# Antibody mutations against MT0529

The target is MT0529, an uncharacterized protein of Mycobacterium tuberculosis: MSRPQVELLTRAGCAICVRVAEQLAELSSELGFDMMTIDVDVAASTGNPGLRAEFGDRLPVVLLDGREHSYWEVDEHRLRADIARSTFGSPPDKRLP

The starting antibody Fv is: VH: QVQLQESGPGLVKPSETLSLTCTVSGFSVNNGIWHWVRQAPGKGLEWLGVIIQGPVTYYNTPFTSRLTISVDTSKNQFSLKLSSVTAADTAVYYCARSYNRAFDHWGQGTLVTVSS VL: EIVLTQSPDFQSVTPKEKVTITCRASQSVDDYLHWYQQKPDQSPKLLIKHTSELASGIPSRFSGSGSGTDFTLTINSLEAEDAATYYCQQYKDDLLTFGQGTKLEIK

A model of the two together, with the target as the first chain:
Amino acid sequence: MSRPQVELLTRAGCAICVRVAEQLAELSSELGFDMMTIDVDVAASTGNPGLRAEFGDRLPVVLLDGREHSYWEVDEHRLRADIARSTFGSPPDKRLP
Amino acid sequence: QVQLQESGPGLVKPSETLSLTCTVSGFSVNNGIWHWVRQAPGKGLEWLGVIIQGPVTYYNTPFTSRLTISVDTSKNQFSLKLSSVTAADTAVYYCARSYNRAFDHWGQGTLVTVSS
Amino acid sequence: EIVLTQSPDFQSVTPKEKVTITCRASQSVDDYLHWYQQKPDQSPKLLIKHTSELASGIPSRFSGSGSGTDFTLTINSLEAEDAATYYCQQYKDDLLTFGQGTKLEIK
Repeated sequence: MSRPQVELLTRAGCAICVRVAEQLAELSSELGFDMMTIDVDVAASTGNPGLRAEFGDRLPVVLLDGREHSYWEVDEHRLRADIARSTFGSPPDKRLP
Repeated sequence: QVQLQESGPGLVKPSETLSLTCTVSGFSVNNGIWHWVRQAPGKGLEWLGVIIQGPVTYYNTPFTSRLTISVDTSKNQFSLKLSSVTAADTAVYYCARSYNRAFDHWGQGTLVTVSS
Repeated sequence: EIVLTQSPDFQSVTPKEKVTITCRASQSVDDYLHWYQQKPDQSPKLLIKHTSELASGIPSRFSGSGSGTDFTLTINSLEAEDAATYYCQQYKDDLLTFGQGTKLEIK
């Protein structure tokens, strides 16, 4: 079974993206999913305009295994539940503001 | 298990760029949240900035024009460059990892002196 | 920017006494506050997480309390190795800040 893949879609100068990236990085360590961050403008300029076309109006966007999972925030309860269905997970823990 | 170690020149001339590297062992630099914190002699701790995954950074307000934090995944390192230094930048520089915004692992610190 | 002001700046203390250090925030940080210990010539060490949770390996003589703008670190029976500088750190805001430090020395 491959590890769940979480992608964070971002844009330069996005303050909310910092907080979301931080939260996902900590969850990735706790829950055991792979994470990557994609700048949709860079992706468009290098031959992949589809991410900006579909998601560019509501960044940051969290994708789980290629499907939109949340935007503007991490849906932590649902992410934990979805990861737990493929692996083992923990109850939510409010340690970040 | 996670260990951090700072390295770089201990003396930097005014107006030049301060450059430090933190070598990470026991954990992938690509999976953590990495910070630089400094401490001027006899003074308190000052947070400089953070890098997450290598493309996402956030810097303390006074440093936004002078500070760059970057990751080198192939060497499992992250680094700091601070441009246009003055005597006020003389400090011990620490690299650190955070979890829940707590700095739970620190390097040993390296003194950088800015002097002609 | 959230400014943290610690009291006192410096305190000379006797072993086995109870020591109290305060940290006051310029605006509410709810309970998003950590404490660090820094012994001379050493890196800081995480002491208390999230206002009151002891970090791994920290003796039970240390405790933390507070909420909003007023926080307290307590050492219930000071030991000689507790001579250090103590820092609070808020994490309510993305711009992380520390208090100015409280230095404890043994009499």

The starting design covers a helical stretch of the target, where Val18, Ala21 and Ala25 offer nonpolar surface beside the acidic Glu22 and Glu26. It also reaches strand residue Met35 and the tail from Arg95 to Pro97.

H: and L: mark the antibody's heavy and light chains, each numbered sequentially, and unprefixed residues belong to the target. The baseline is the best design so far. Every structure and effect here is predicted, and nothing rests on binding measurements.

## H:p.Tyr99Leu

Problem: What happens when leucine replaces this CDR-H3 tyrosine?

Solution: The mutation is computed to be neutral and is not kept. Either side chain rests against Glu26, so the ring seems dispensable. Elsewhere, the H:Asn31 backbone gains a hydrogen bond to Ser29, while H:Gln53 loses its bond to Met35.

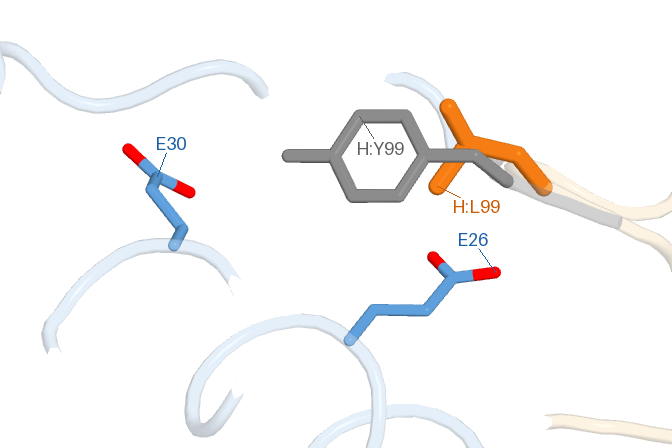
H:p.Tyr99Leu beside Glu26 and Glu30, with the old side chain gray, the new one orange and target residues blue. Throughout, dashed lines are the polar contacts of just the one model drawn; the text follows the consensus of the predictions, so the two can differ.

## H:p.Ile52His/L:p.His50Gln

Problem: How does histidine in CDR-H2 fare alongside glutamine in CDR-L2?

Solution: The candidate is a far poorer predicted binder, and the baseline stays. H:Ile52 lay against Val18, Ala21 and Glu22, while L:His50 only grazed Arg95. The new complex cannot be modelled reliably. A polar ring may suit that largely nonpolar patch badly, but neither mutation is tested alone.

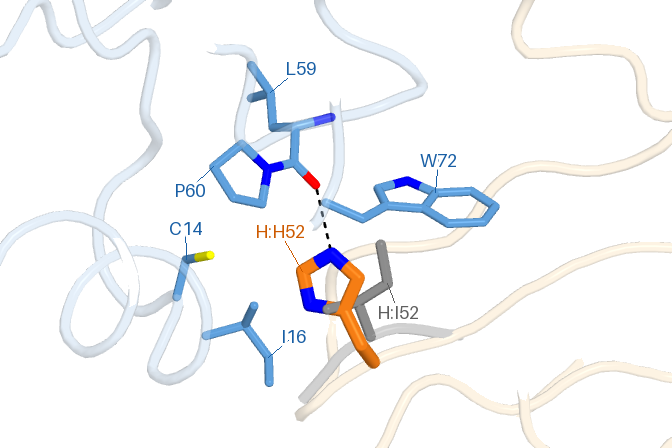
H:p.Ile52His, with the old binder overlaid on the new pose near Cys14, Ile16, Leu59, Pro60 and Trp72.

## H:p.Asn31Phe

Problem: What does an aromatic ring do at this CDR-H1 position?

Solution: It is expected to hurt and is dropped. H:Asn31 only brushed Ala25, and the candidate's placement is uncertain, so contacts do not explain the loss.

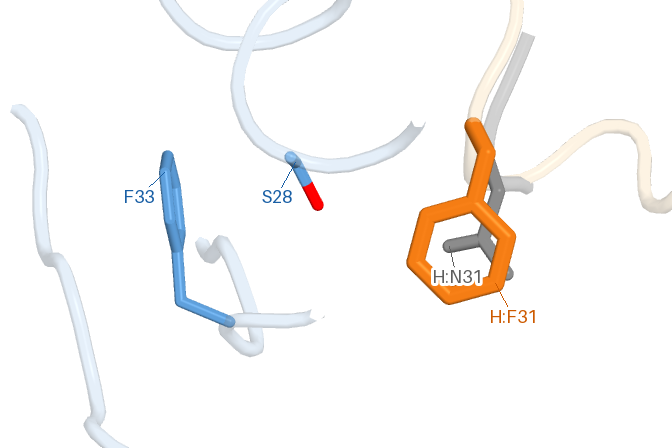
H:p.Asn31Phe with Ser28 and Phe33.

## H:p.Ser98His

Problem: What follows from enlarging this CDR-H3 serine to histidine?

Solution: A large predicted loss follows, so serine stays. H:Ser98 sat at the fringe of Glu26, and histidine yields no dependable pose. The position may lack room for a ring.

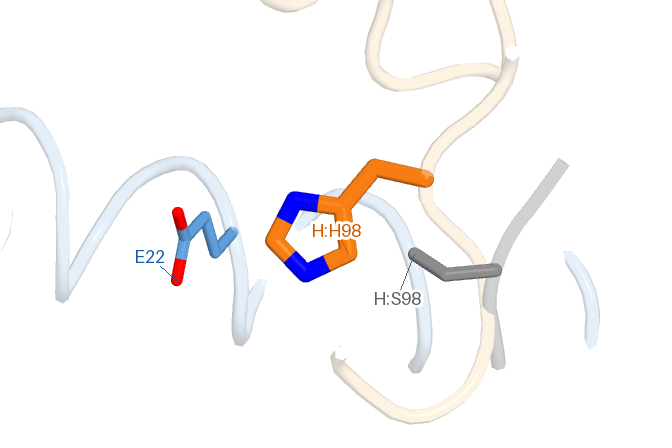
H:p.Ser98His with Glu22.

## H:p.Ile52Val

Problem: Does removing one carbon from this CDR-H2 side chain matter?

Solution: It brings a large predicted gain and sets a new baseline. H:Val52 keeps the contacts with Ala21 and Glu22 but gives up Val18, and H:Arg101 stops packing against Glu22 while keeping their salt bridge. A smaller branched group may fit the helix more comfortably, though the contacts hardly explain so large an effect.

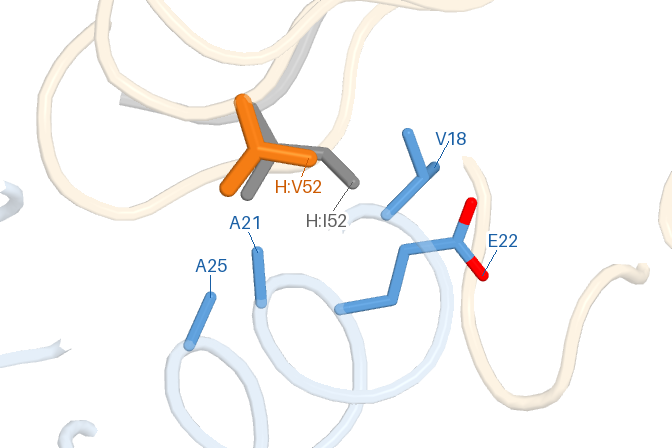
H:p.Ile52Val with Val18, Ala21, Glu22 and Ala25.

## H:p.Ile33Asp/H:p.Gln53Thr

Problem: What comes of pairing aspartate in CDR-H1 with threonine in CDR-H2?

Solution: The pair is computed to be strongly unfavorable and is discarded. H:Ile33 covered Glu22, Ala25 and Glu26, while H:Gln53 bonded to the Met35 backbone and touched Thr37. No trustworthy pose emerges. Aspartate could be repelled by the two glutamates, but threonine may also contribute.

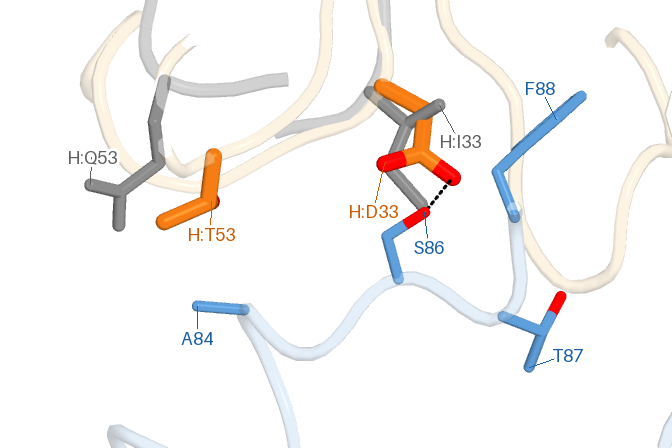
H:p.Ile33Asp/H:p.Gln53Thr, with the old binder overlaid on the new pose near Ala84, Ser86, Thr87 and Phe88.

## H:p.Asn100His/H:p.Arg101Gly

Problem: How does CDR-H3 respond to adjacent histidine and glycine?

Solution: This is a poorer predicted binder, and the baseline holds. H:His100 retains the backbone hydrogen bond to Glu26 and adds a side-chain bond. H:Gly101 sheds both the salt bridge to Glu22 and a like-charge approach to Arg19. L:Tyr91 gains a bond to Glu22, yet the added bonds may not repay the missing charge pair. The two mutations' shares are unresolved.

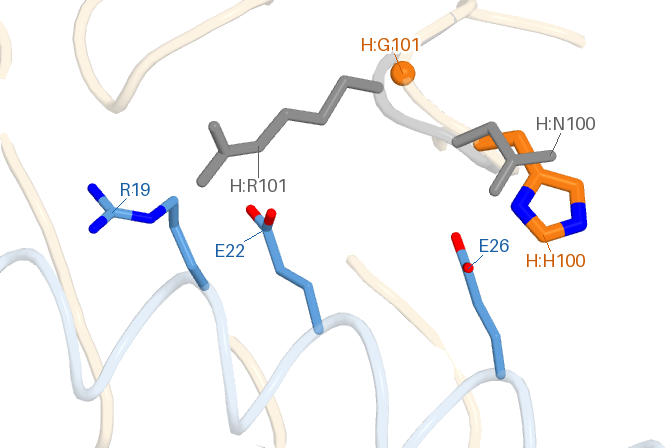
H:p.Asn100His/H:p.Arg101Gly with Arg19, Glu22 and Glu26.

## H:p.Arg101Gln

Problem: What if this CDR-H3 arginine alone becomes a neutral amide?

Solution: The mutation is expected to hurt, so arginine remains. The Glu22 salt bridge disappears and the antibody docks differently, with H:Gln101 against Tyr71 and Trp72. This suggests that arginine helps anchor the original pose.

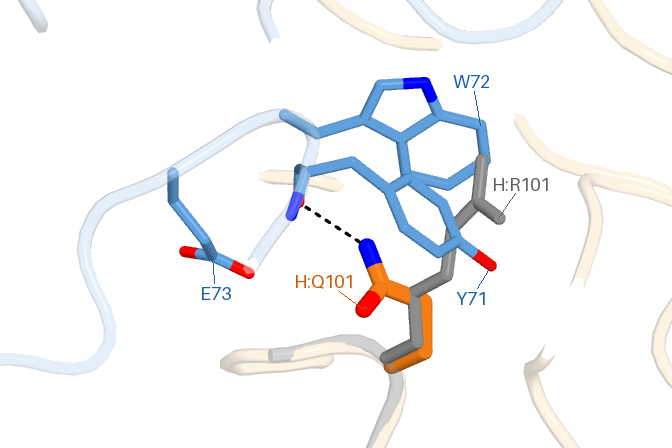
H:p.Arg101Gln, with the old binder overlaid on the new pose near Tyr71, Trp72 and Glu73.

## H:p.Gln53Gly/H:p.Asn100Lys

Problem: What is the effect of glycine in CDR-H2 with lysine in CDR-H3?

Solution: The pair is computed to be favorable, and both enter the baseline. H:Gly53 trades glutamine's Met35 contacts for a hydrogen bond from its own backbone to Thr37. H:Lys100 keeps the backbone bond to Glu26 and adds a salt bridge, while CDR-H1 gains contacts with Ser28, Ser29 and Phe33. Closer approach to the strand and complementary charge are both plausible causes.

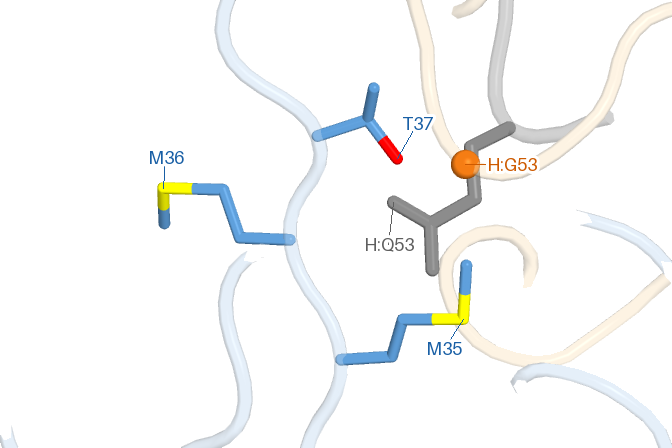
H:p.Gln53Gly with Met35, Met36 and Thr37.

## H:p.Lys100Ser

Problem: How does serine compare with this CDR-H3 lysine?

Solution: It gives a predicted loss, and lysine stays. The backbone bond to Glu26 survives, but the salt bridge goes, as do contacts elsewhere with Ser28, Ser29 and Thr37. A long, positive side chain therefore seems useful here.

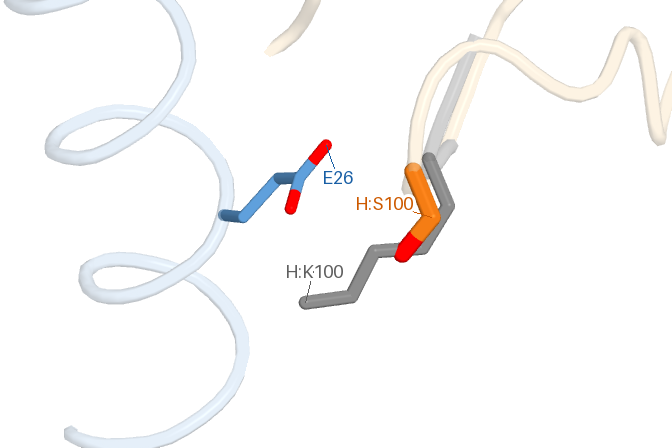
H:p.Lys100Ser with Glu26.

## L:p.Lys92Gln

Problem: What does removing this CDR-L3 charge do?

Solution: Predicted binding is about the same, and the baseline stands. Both residues bond to Arg19 through their backbone, which probably makes the side chain less important. H:Gly53 loses its Thr37 bond without evident cost.

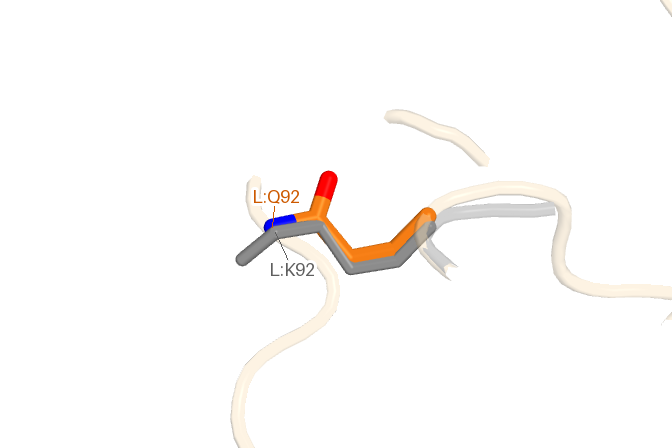
L:p.Lys92Gln, with no target residue near enough to draw.

## H:p.Asn30Val

Problem: How does nonpolar valine fare at this CDR-H1 position?

Solution: It is computed to be neutral and is not carried forward. Both side chains merely skim Met35, consistent with a peripheral role. Neighboring H:Asn31 exchanges its bond to Phe33 for bonds to Ser28 and Asp34.

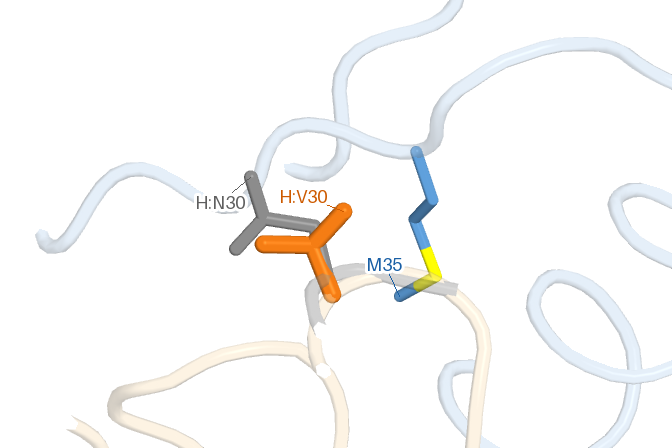
H:p.Asn30Val with Met35.

## H:p.Pro55Asn

Problem: What happens when asparagine replaces this CDR-H2 proline?

Solution: The candidate is a better predicted binder and becomes the baseline. H:Pro55 leaned on Thr37 and Asp39, whereas H:Asn55 hydrogen-bonds to Thr37 through both backbone and side chain. Proline lacks a backbone NH and a polar side chain, so asparagine probably satisfies this part of the strand better.

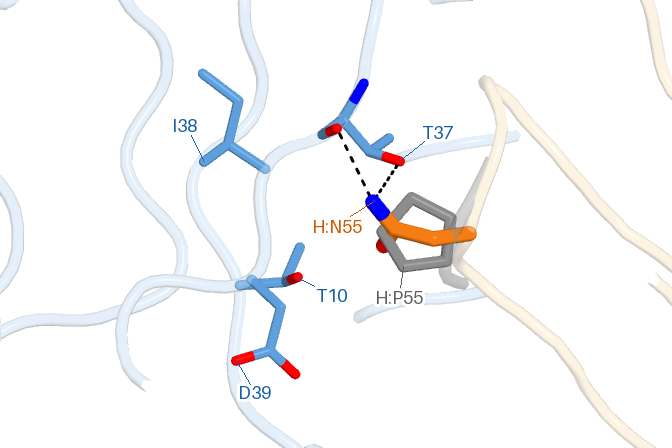
H:p.Pro55Asn with Thr10, Thr37, Ile38 and Asp39.

## H:p.Phe27Gln/H:p.Asn55Met

Problem: What results from glutamine in CDR-H1 with methionine in CDR-H2?

Solution: The result is a large predicted loss, and neither is kept. H:Gln27 scarcely reaches Ser29, where phenylalanine packed. H:Met55 lies along Thr37, Ile38 and Asp39 without asparagine's hydrogen bonds, and H:Asn31 and H:Gly53 lose bonds to the target backbone. Either mutation could contribute.

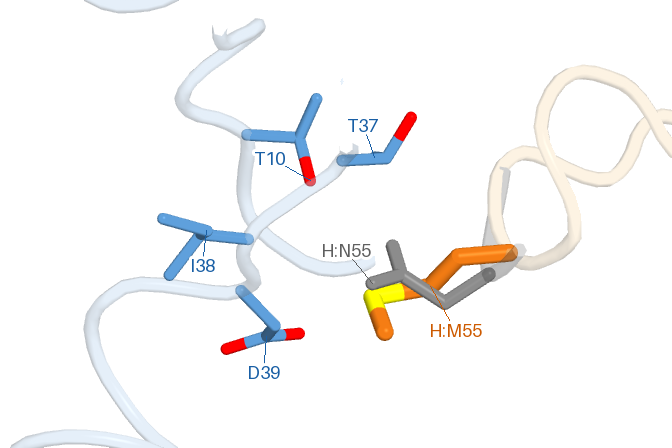
H:p.Asn55Met with Thr10, Thr37, Ile38 and Asp39.

## H:p.Tyr58Gln

Problem: Does exchanging this CDR-H2 ring for an amide matter?

Solution: Little change is predicted, and tyrosine stays. Glutamine also rests on Val18, so that contact apparently needs no ring. H:Asn55 swaps its bond to the Thr37 backbone for one to Thr10.

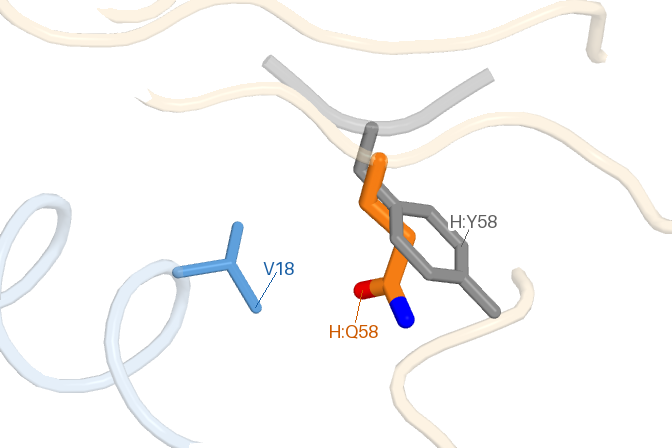
H:p.Tyr58Gln with Val18.

## H:p.Arg101Glu

Problem: What does reversing this CDR-H3 charge do?

Solution: Reversal is computed to be unfavorable and is set aside. Arginine paired with Glu22 despite lying near Arg19. Glutamate pairs with Arg19 instead but sits near the like-charged Glu26, and bonds to Met35 and Thr37 are lost elsewhere. The two target acids seem to make positive charge the better match.

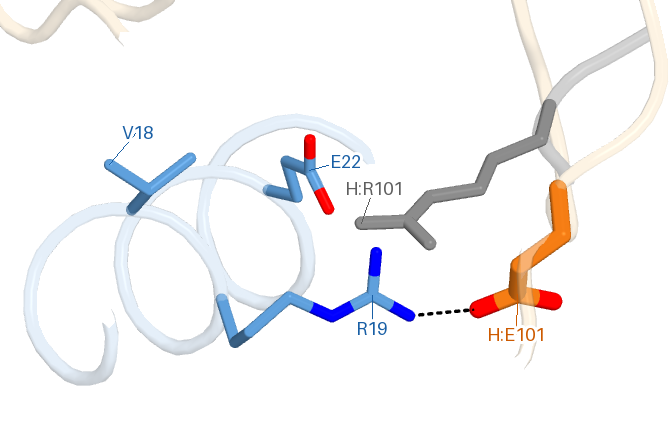
H:p.Arg101Glu with Val18, Arg19 and Glu22.

## H:p.Asn55Leu

Problem: How does similarly sized leucine compare with this CDR-H2 asparagine?

Solution: Leucine is expected to hurt, so asparagine remains. Like methionine, it touches Thr37, Ile38 and Asp39 without hydrogen bonding, and H:Asn31 and H:Gly53 again lose bonds to the target backbone. Together with proline, these variants suggest that packing alone serves this position less well.

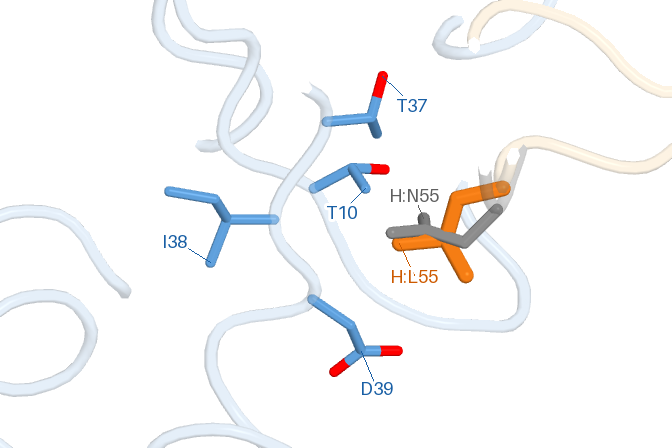
H:p.Asn55Leu with Thr10, Thr37, Ile38 and Asp39.

## H:p.Ile52Val/H:p.Gln53Gly/H:p.Pro55Asn/H:p.Asn100Lys

The best design carries these mutations. It is a far better predicted binder than the start, and its interface is modelled with confidence.

Its sequence is: VH: QVQLQESGPGLVKPSETLSLTCTVSGFSVNNGIWHWVRQAPGKGLEWLGVIVGGNVTYYNTPFTSRLTISVDTSKNQFSLKLSSVTAADTAVYYCARSYKRAFDHWGQGTLVTVSS VL: EIVLTQSPDFQSVTPKEKVTITCRASQSVDDYLHWYQQKPDQSPKLLIKHTSELASGIPSRFSGSGSGTDFTLTINSLEAEDAATYYCQQYKDDLLTFGQGTKLEIK

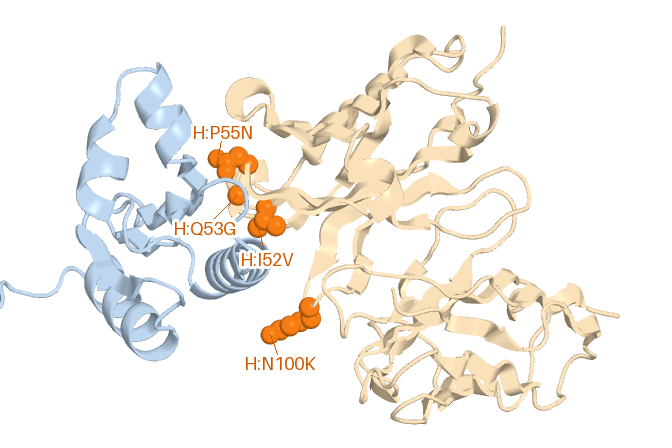
The whole final complex, with the target pale blue, the binder pale orange and side chains that differ from the start as orange spheres.

## What this target wants

On the helix, the predictions favor nonpolar side chains: H:Ile33 over Glu22, Ala25 and Glu26, compact H:Val52 against Ala21 and Glu22, and H:Val56 by Val18. They also favor positive charge in CDR-H3, with H:Arg101 at Glu22 and H:Lys100 at Glu26, although the final model shows only the lysine's backbone bond.

Along the strand, they favor hydrogen bonding, with H:Gly53 and H:Asn55 meeting Thr37 and H:Asn31 reaching the backbone of Phe33 and Met35. H:Asn30, H:Tyr58, H:Tyr99 and L:Lys92 each tolerate the one replacement tried.

The predictions disfavor rings in place of H:Asn31 or H:Ser98, nonpolar replacements for H:Asn55, and removal or reversal of the H:Arg101 charge. H:His52 and H:Asp33 also look risky, though each appears only in a double mutation.